Substitutions in a nanobody directed at a Micromonosporaceae thioesterase domain-containing protein

Target, the thioesterase domain-containing protein: MDANRGPNRPVSHFAETDYCYGTGALAMRVDRVDWTRPIQRDGENWYEVEGVEVTPDGREIGRRQALVRGRRLSALQRNTRS

Starting nanobody, numbered sequentially along the chain: QVQLVESGGGLVQAGGSLRLSCAASGSSSSIHAMGWYRQAPGKQRELVATINKGGKRSYADSVKGRFTISRDNAKNTVYLQMNSLKPEDTAVYYCRHNIPGDNDRYGYWGQGTQVTVSS

However plausible they seem, all structures and binding effects described here are computed rather than measured.

(1) The first mutant of the nanobody is A33->V/K56->W. In the starting design, the initial parent sequence, A33 of CDR1 rests against target Y21, and K56 of CDR2 forms a salt bridge with target E16. The pair is predicted to be very harmful, and no reliable binding pose emerges. Valine may crowd the tyrosine, and tryptophan cannot pair with a negative charge, but their effects cannot be separated.

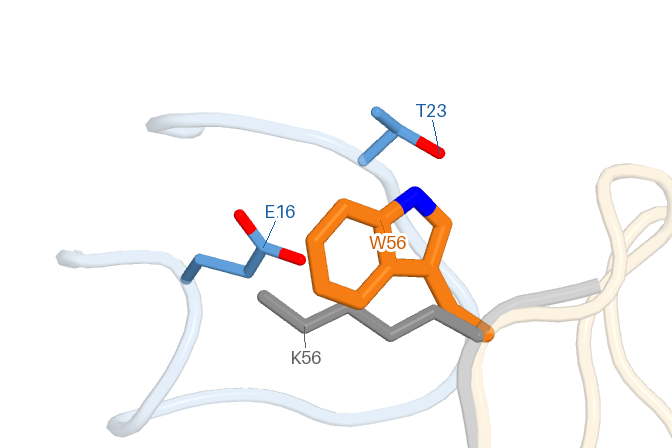
K56->W overlaid on the parent pose near target E16 and T23, with the old side chain gray, the new one orange and target residues blue. In every panel, a dashed line is a polar contact in that particular model; the description keeps to bonds found in a majority of the models.

(2) S58->I/N98->D alters a CDR2 serine that hydrogen-bonds to target R41 and a CDR3 asparagine that lies against target Y21. This mutant is expected to reduce affinity sharply. Its placement on the target is uncertain. Isoleucine lacks the serine hydroxyl, while aspartate would bring a charge, costly to bury, next to an aromatic ring. Either could be responsible.

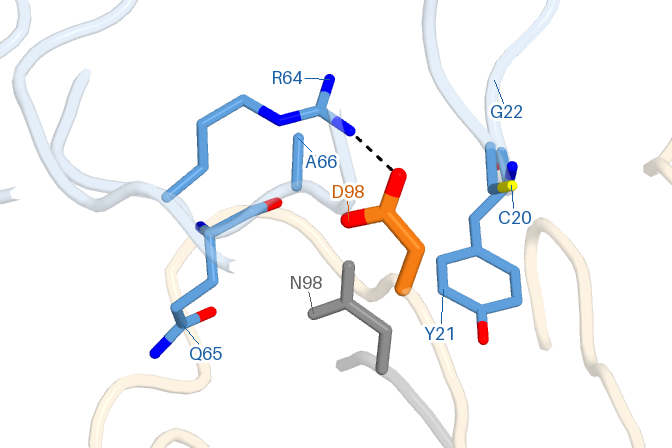
N98->D with target C20, Y21, G22, R64, Q65 and A66.

(3) In N52->S/G107->T, the CDR2 asparagine being replaced contacts target Y21, and the CDR3 glycine grazes target Q65. Together the swaps are predicted to be strongly harmful, leaving no dependable model of the complex. Serine may be too short to support the tyrosine, or the branched threonine may restrict a backbone that needs the freedom of glycine.

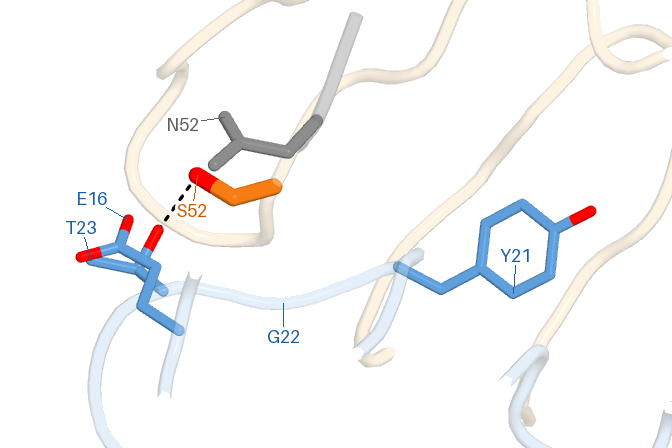
N52->S with target E16, Y21, G22 and T23.

(4) G35->F/Y106->Q replaces a CDR1 glycine at the edge of target Y21 and a CDR3 tyrosine that leans on target Q65. A large reduction in affinity is expected, and the binder has no well-defined pose. A phenyl ring at position 35 could fill the space that the target tyrosine occupies, although the loss of nonpolar surface at 106 may also contribute.

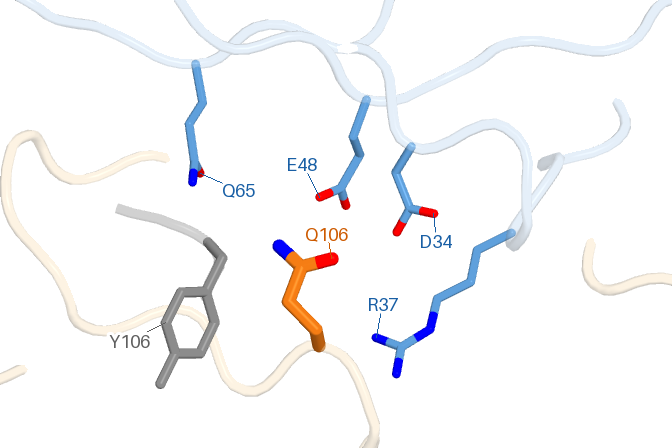
Y106->Q overlaid on the parent pose, with target D34, R37, E48 and Q65.

(5) R105->I changes a CDR3 arginine that has no persistent contact with the target. The swap is predicted to be harmless, with no real gain, and the parent sequence is kept. The isoleucine only brushes target Q65. Exchanging a charged side chain for a hydrophobic one probably matters little because the position is peripheral.

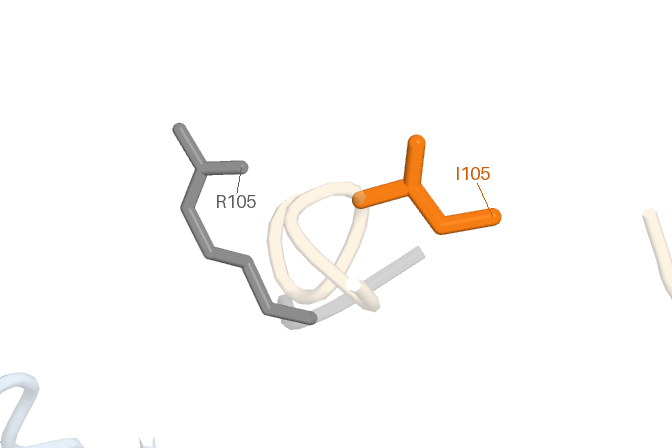
R105->I with the parent laid onto the mutant pose and no target residue near enough to be drawn.

(6) N98->H/Y106->L acts on two CDR3 residues, the asparagine against target Y21 and the tyrosine against target Q65. The combination is predicted to be helpful and becomes the parent sequence. H98 maintains the contact with the target tyrosine, whereas L106 makes only glancing contact with target E48 and Q65. The imidazole may suit its aromatic neighbour, or the smaller leucine may let the loop settle, but the contacts do not show which swap supplies the benefit.

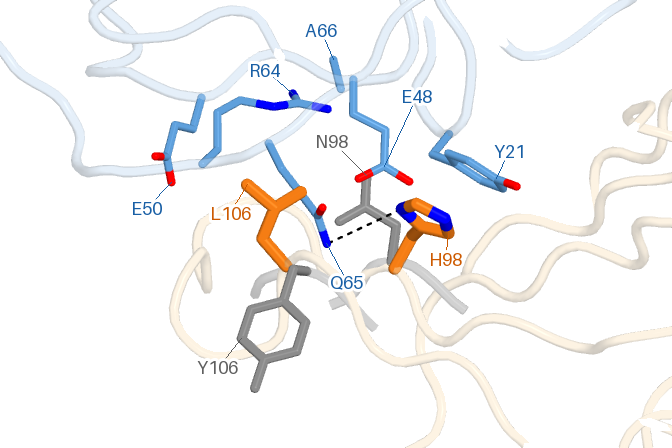
N98->H/Y106->L with target Y21, E48, E50, R64, Q65 and A66.

(7) H98->I replaces the newly introduced histidine, which sits against target Y21. Affinity is expected to stay about the same, so histidine is retained. Isoleucine packs against the same tyrosine. In this background, a side chain of adequate bulk seems to serve without being aromatic or able to form hydrogen bonds.

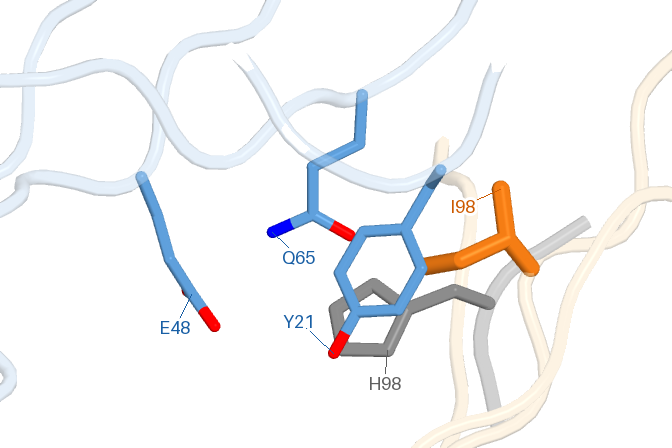
H98->I with target Y21, E48 and Q65.

(8) K56->Q/L106->F exchanges the CDR2 lysine paired with target E16 and the CDR3 leucine that skims target E48 and Q65. The net effect is predicted to be harmless, and neither swap is carried forward. Q56 loses the salt bridge and just reaches target T23. F106 spreads over target R32, V33, D34, E48, V49 and E50, and the backbone of binder G107 gains hydrogen bonds to target R37 and E48. Gains in CDR3 may offset the lost ion pair, or both changes may be minor.

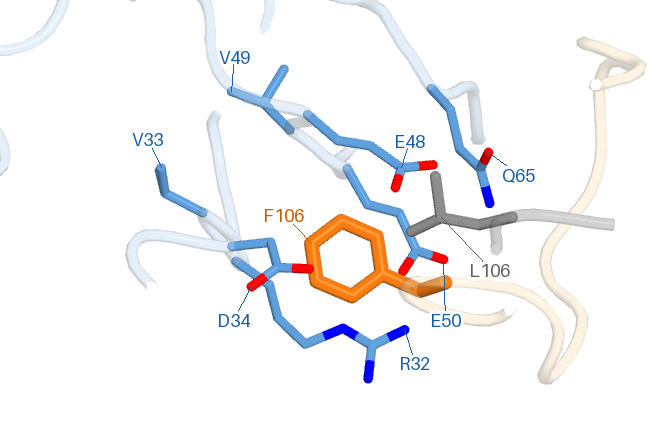
L106->F with target R32, V33, D34, E48, V49, E50 and Q65.

(9) G35->D adds a carboxylate to the CDR1 position that lightly touches target Y21. This single swap is expected to reduce affinity greatly. The aspartate does pack against the tyrosine and hydrogen-bond to it, but framework R45 of the binder loses contact with target I39. One hydrogen bond probably cannot pay for burying a charge in a tight space. Together with mutant 4, this suggests that position 35 is best left without a side chain.

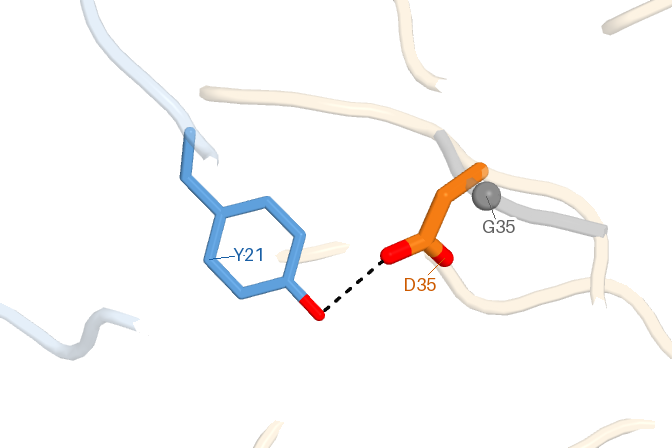
G35->D with target Y21.

(10) S58->W replaces the CDR2 serine that hydrogen-bonds to target R41. The swap is predicted to be helpful, and this mutant becomes the parent sequence. The tryptophan packs against the arginine, plausibly because a broad, electron-rich indole suits a flat, positively charged guanidinium group. Contacts also shift elsewhere. Binder D61 leaves target D42, giving up a hydrogen bond but also relieving a close approach of two negative charges. In CDR3, H98 gains contact with target Q65 and L106 with target R32. Binder R45 now lies near the like charge of target R37, which is apparently tolerated.

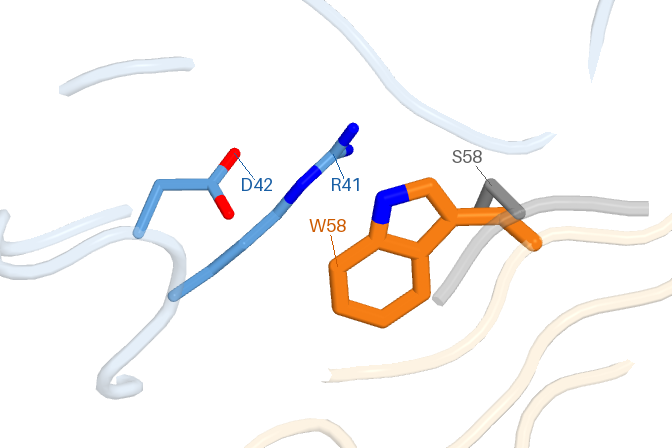
S58->W with target R41 and D42.

(11) W58->F puts a smaller aromatic ring in place of the indole lying on target R41. The prediction is that this is very harmful. Phenylalanine still packs against the arginine, while binder H98 loses its contact with target Q65. The larger surface and stronger cation attraction of tryptophan may matter. However, serine supported a stable pose here, so ring size alone is an incomplete explanation, and the contacts do not account for so large a drop.

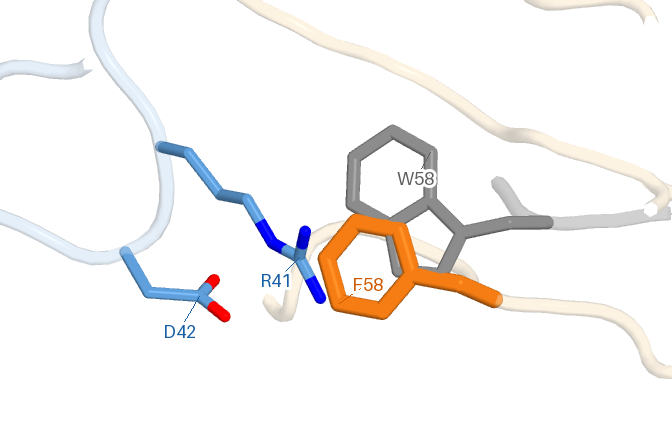
W58->F with target R41 and D42.

(12) N103->D introduces a negative charge at a CDR3 position with no lasting target contact. It is predicted to be harmless, and the parent sequence stands. The aspartate also stays clear of the target, presumably in solvent. Binder H98 again loses contact with target Q65, which suggests that this contact is dispensable and is not the main cause of the outcome for mutant 11.

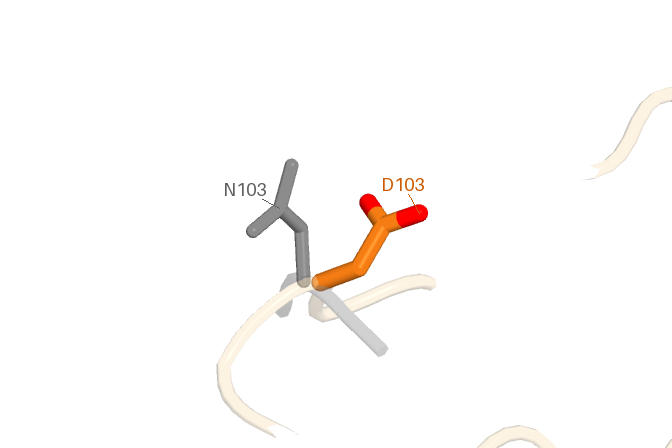
N103->D, with no target residue close enough to be drawn.

(13) T50->I/N52->P alters two CDR2 residues. The threonine supports target Y21, and in the current parent sequence the asparagine only grazes target G22 and T23. Affinity is expected to fall steeply. I50 contacts target C20 instead of the tyrosine, and P52 has no consistent partner. The larger isoleucine may displace this target loop, or proline may distort CDR2 by constraining its backbone and removing an amide hydrogen.

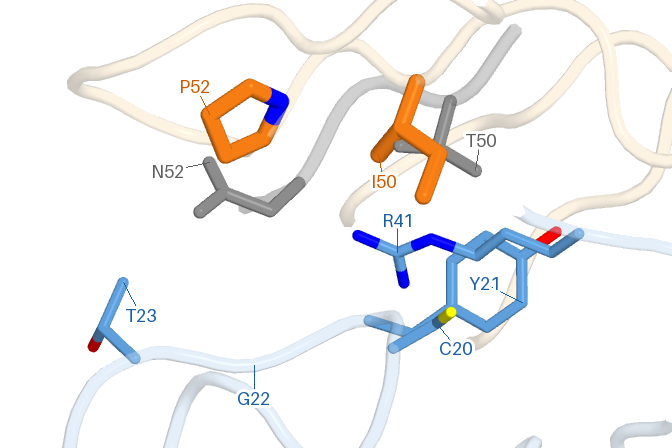
T50->I/N52->P with target C20, Y21, G22, T23 and R41.

(14) H98->G removes the CDR3 side chain that, in the current parent sequence, rests on target R64 and Q65. The swap is predicted to be harmful. Glycine retains only faint contact with target Y21, R64 and Q65, and framework W109 of the binder comes away from target R37. Lost packing and a more flexible loop are both plausible causes.

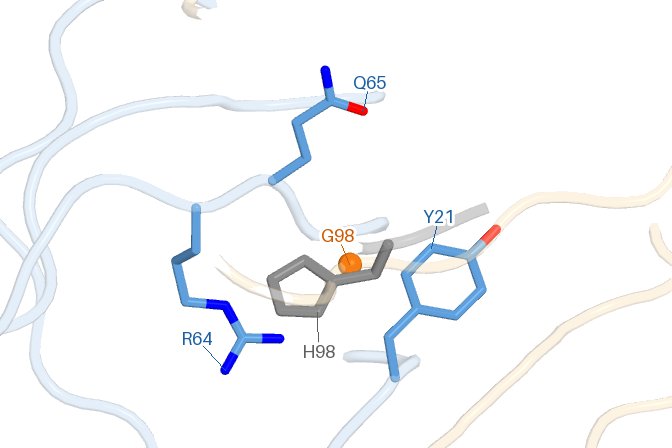
H98->G with target Y21, R64 and Q65.

(15) H98->S places a small polar residue at the same site, where histidine meets target R64 and Q65. This mutant is expected to reduce affinity. Serine packs against target Y21 but no longer against the other two residues. Since both glycine and serine fall short, whereas isoleucine matched histidine in an earlier background, position 98 appears to need enough volume to fill the space between these target residues.

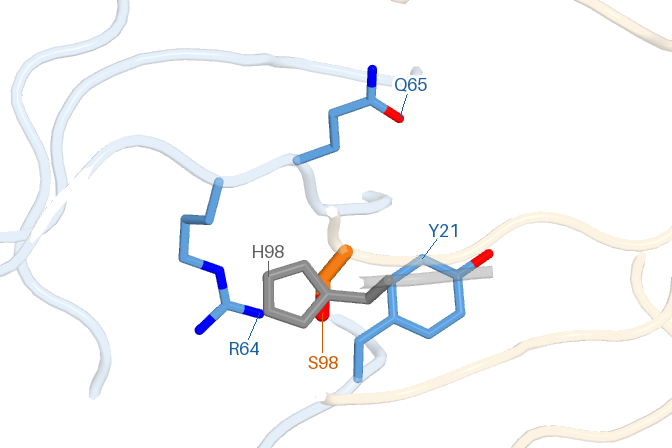
H98->S with target Y21, R64 and Q65.

(16) G101->V/L106->N changes two CDR3 residues. The glycine just touches target R63, and the leucine now covers target R32, V33, D34, E48 and V49. The pair is predicted to be harmful. V101 reaches target Q65, but N106 has no stable contact, binder H98 leaves target Q65, and binder R105 approaches the like charge of target R32. Polar asparagine is probably a poor match for the valines and side-chain carbons of this patch, though valine at 101 may also reshape the loop.

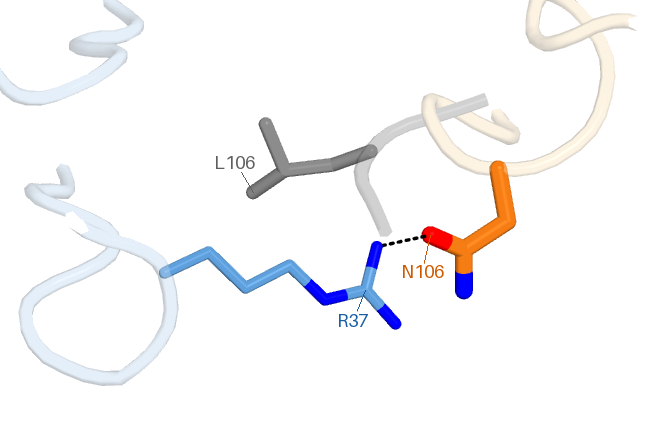
L106->N with the parent laid onto the mutant pose, near target R37.

(17) A33->I/L106->Y enlarges both the CDR1 alanine against target Y21 and the CDR3 leucine on the target patch around V33 and V49. A severe loss of affinity is expected, and the complex cannot be modelled with confidence. Tyrosine at 106 was accommodated in the starting design, and mutant 1 also put a branched residue at 33. Crowding of the target tyrosine is therefore the likelier cause, although no swap at 33 is tested alone.

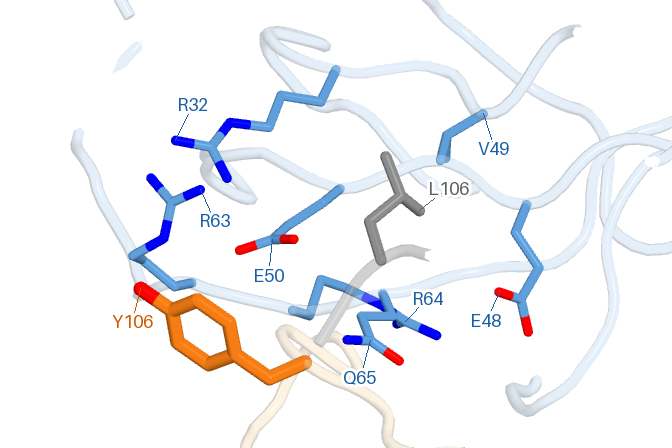
L106->Y overlaid on the parent pose, with target R32, E48, V49, E50, R63, R64 and Q65.

(18) R105->H replaces a CDR3 arginine that now lightly contacts target E50 and Q65. The swap is predicted to be harmless but is not carried forward. Histidine packs against target Q65 and hydrogen-bonds to it. An exposed hydrogen bond largely replaces one with water, which may explain the lack of gain and agrees with the tolerance of isoleucine here.

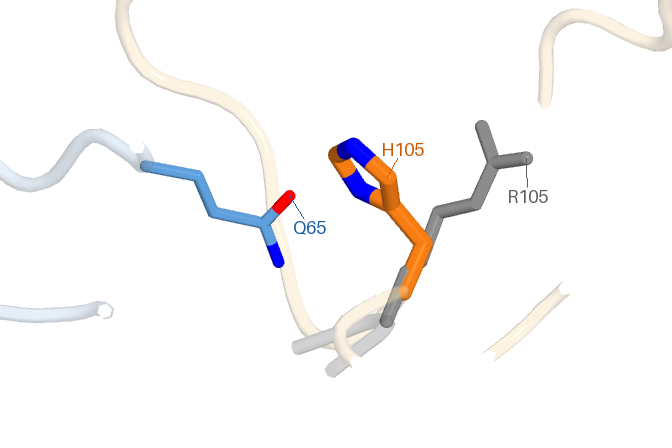
R105->H with target Q65.

(19) R96->M/D104->N neutralizes two CDR3 charges. R96 forms a salt bridge with target E48, and D104 forms one with target R32 while lying near the like charge of target E50. This mutant is predicted to be very harmful. M96 packs against target Y21, N104 has no steady partner, and binder L106 shifts from target D34 and V49 toward Q65. The two ion pairs probably hold CDR3 in place, but their individual contributions are unresolved.

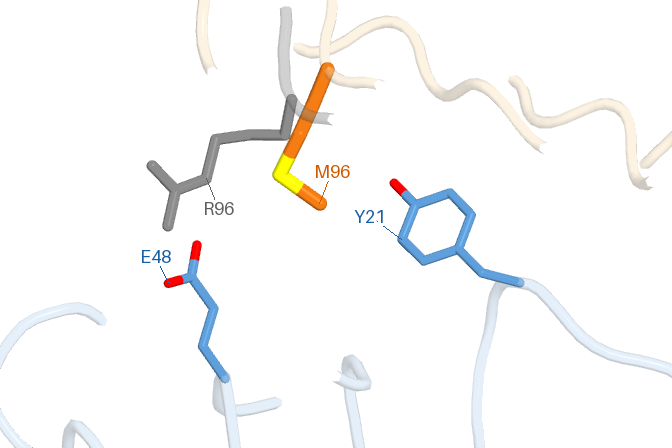
R96->M with target Y21 and E48.

The best design overall is mutant 10, which carries S58->W/N98->H/Y106->L. It is predicted to bind far better than the starting nanobody, with a confidently modelled interface.

Final sequence: QVQLVESGGGLVQAGGSLRLSCAASGSSSSIHAMGWYRQAPGKQRELVATINKGGKRWYADSVKGRFTISRDNAKNTVYLQMNSLKPEDTAVYYCRHHIPGDNDRLGYWGQGTQVTVSS

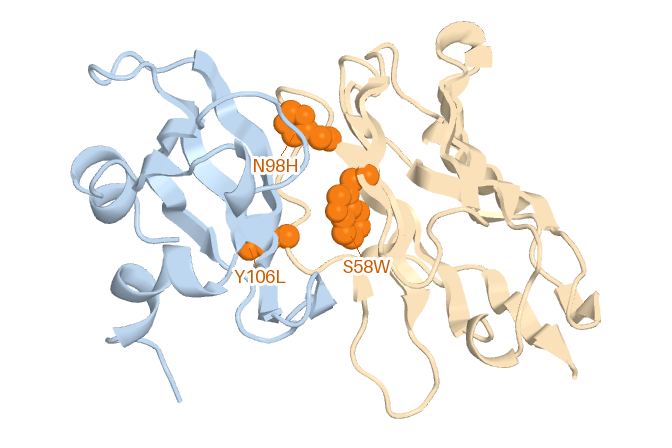
The final complex, with the target pale blue, the binder pale orange and the side chains that differ from the start shown as orange spheres.

The predictions favor a binder that closely surrounds target Y21, using a small A33, no side chain at G35, packing from T50 and a hydrogen bond from framework Y37. The framework also carries much of the remaining interface, although it is not varied here. Binder R45 and L47 form backbone hydrogen bonds with target Q40, binder Q44 and E46 contact the same residue, and binder W109 lies on target R37 and I39.

In the loops, the predictions favor tryptophan at 58 against target R41, a residue with the bulk of histidine at 98 beside target R64 and Q65, and a nonpolar side chain such as leucine at 106 over target V33 and V49. They also favor keeping the salt bridges from binder R96 and D104 to target E48 and R32, respectively. The bridge from binder K56 to target E16 may be more negotiable, and positions 103 and 105 tolerate the swaps tried.

Single swaps argue against aspartate at 35, phenylalanine at 58, and glycine or serine at 98. Paired swaps give weaker grounds for avoiding bulk at 33 and 35, changes at 50 and 52, and polar amides at 106. An added hydrogen bond is not in itself enough to improve predicted affinity for this target.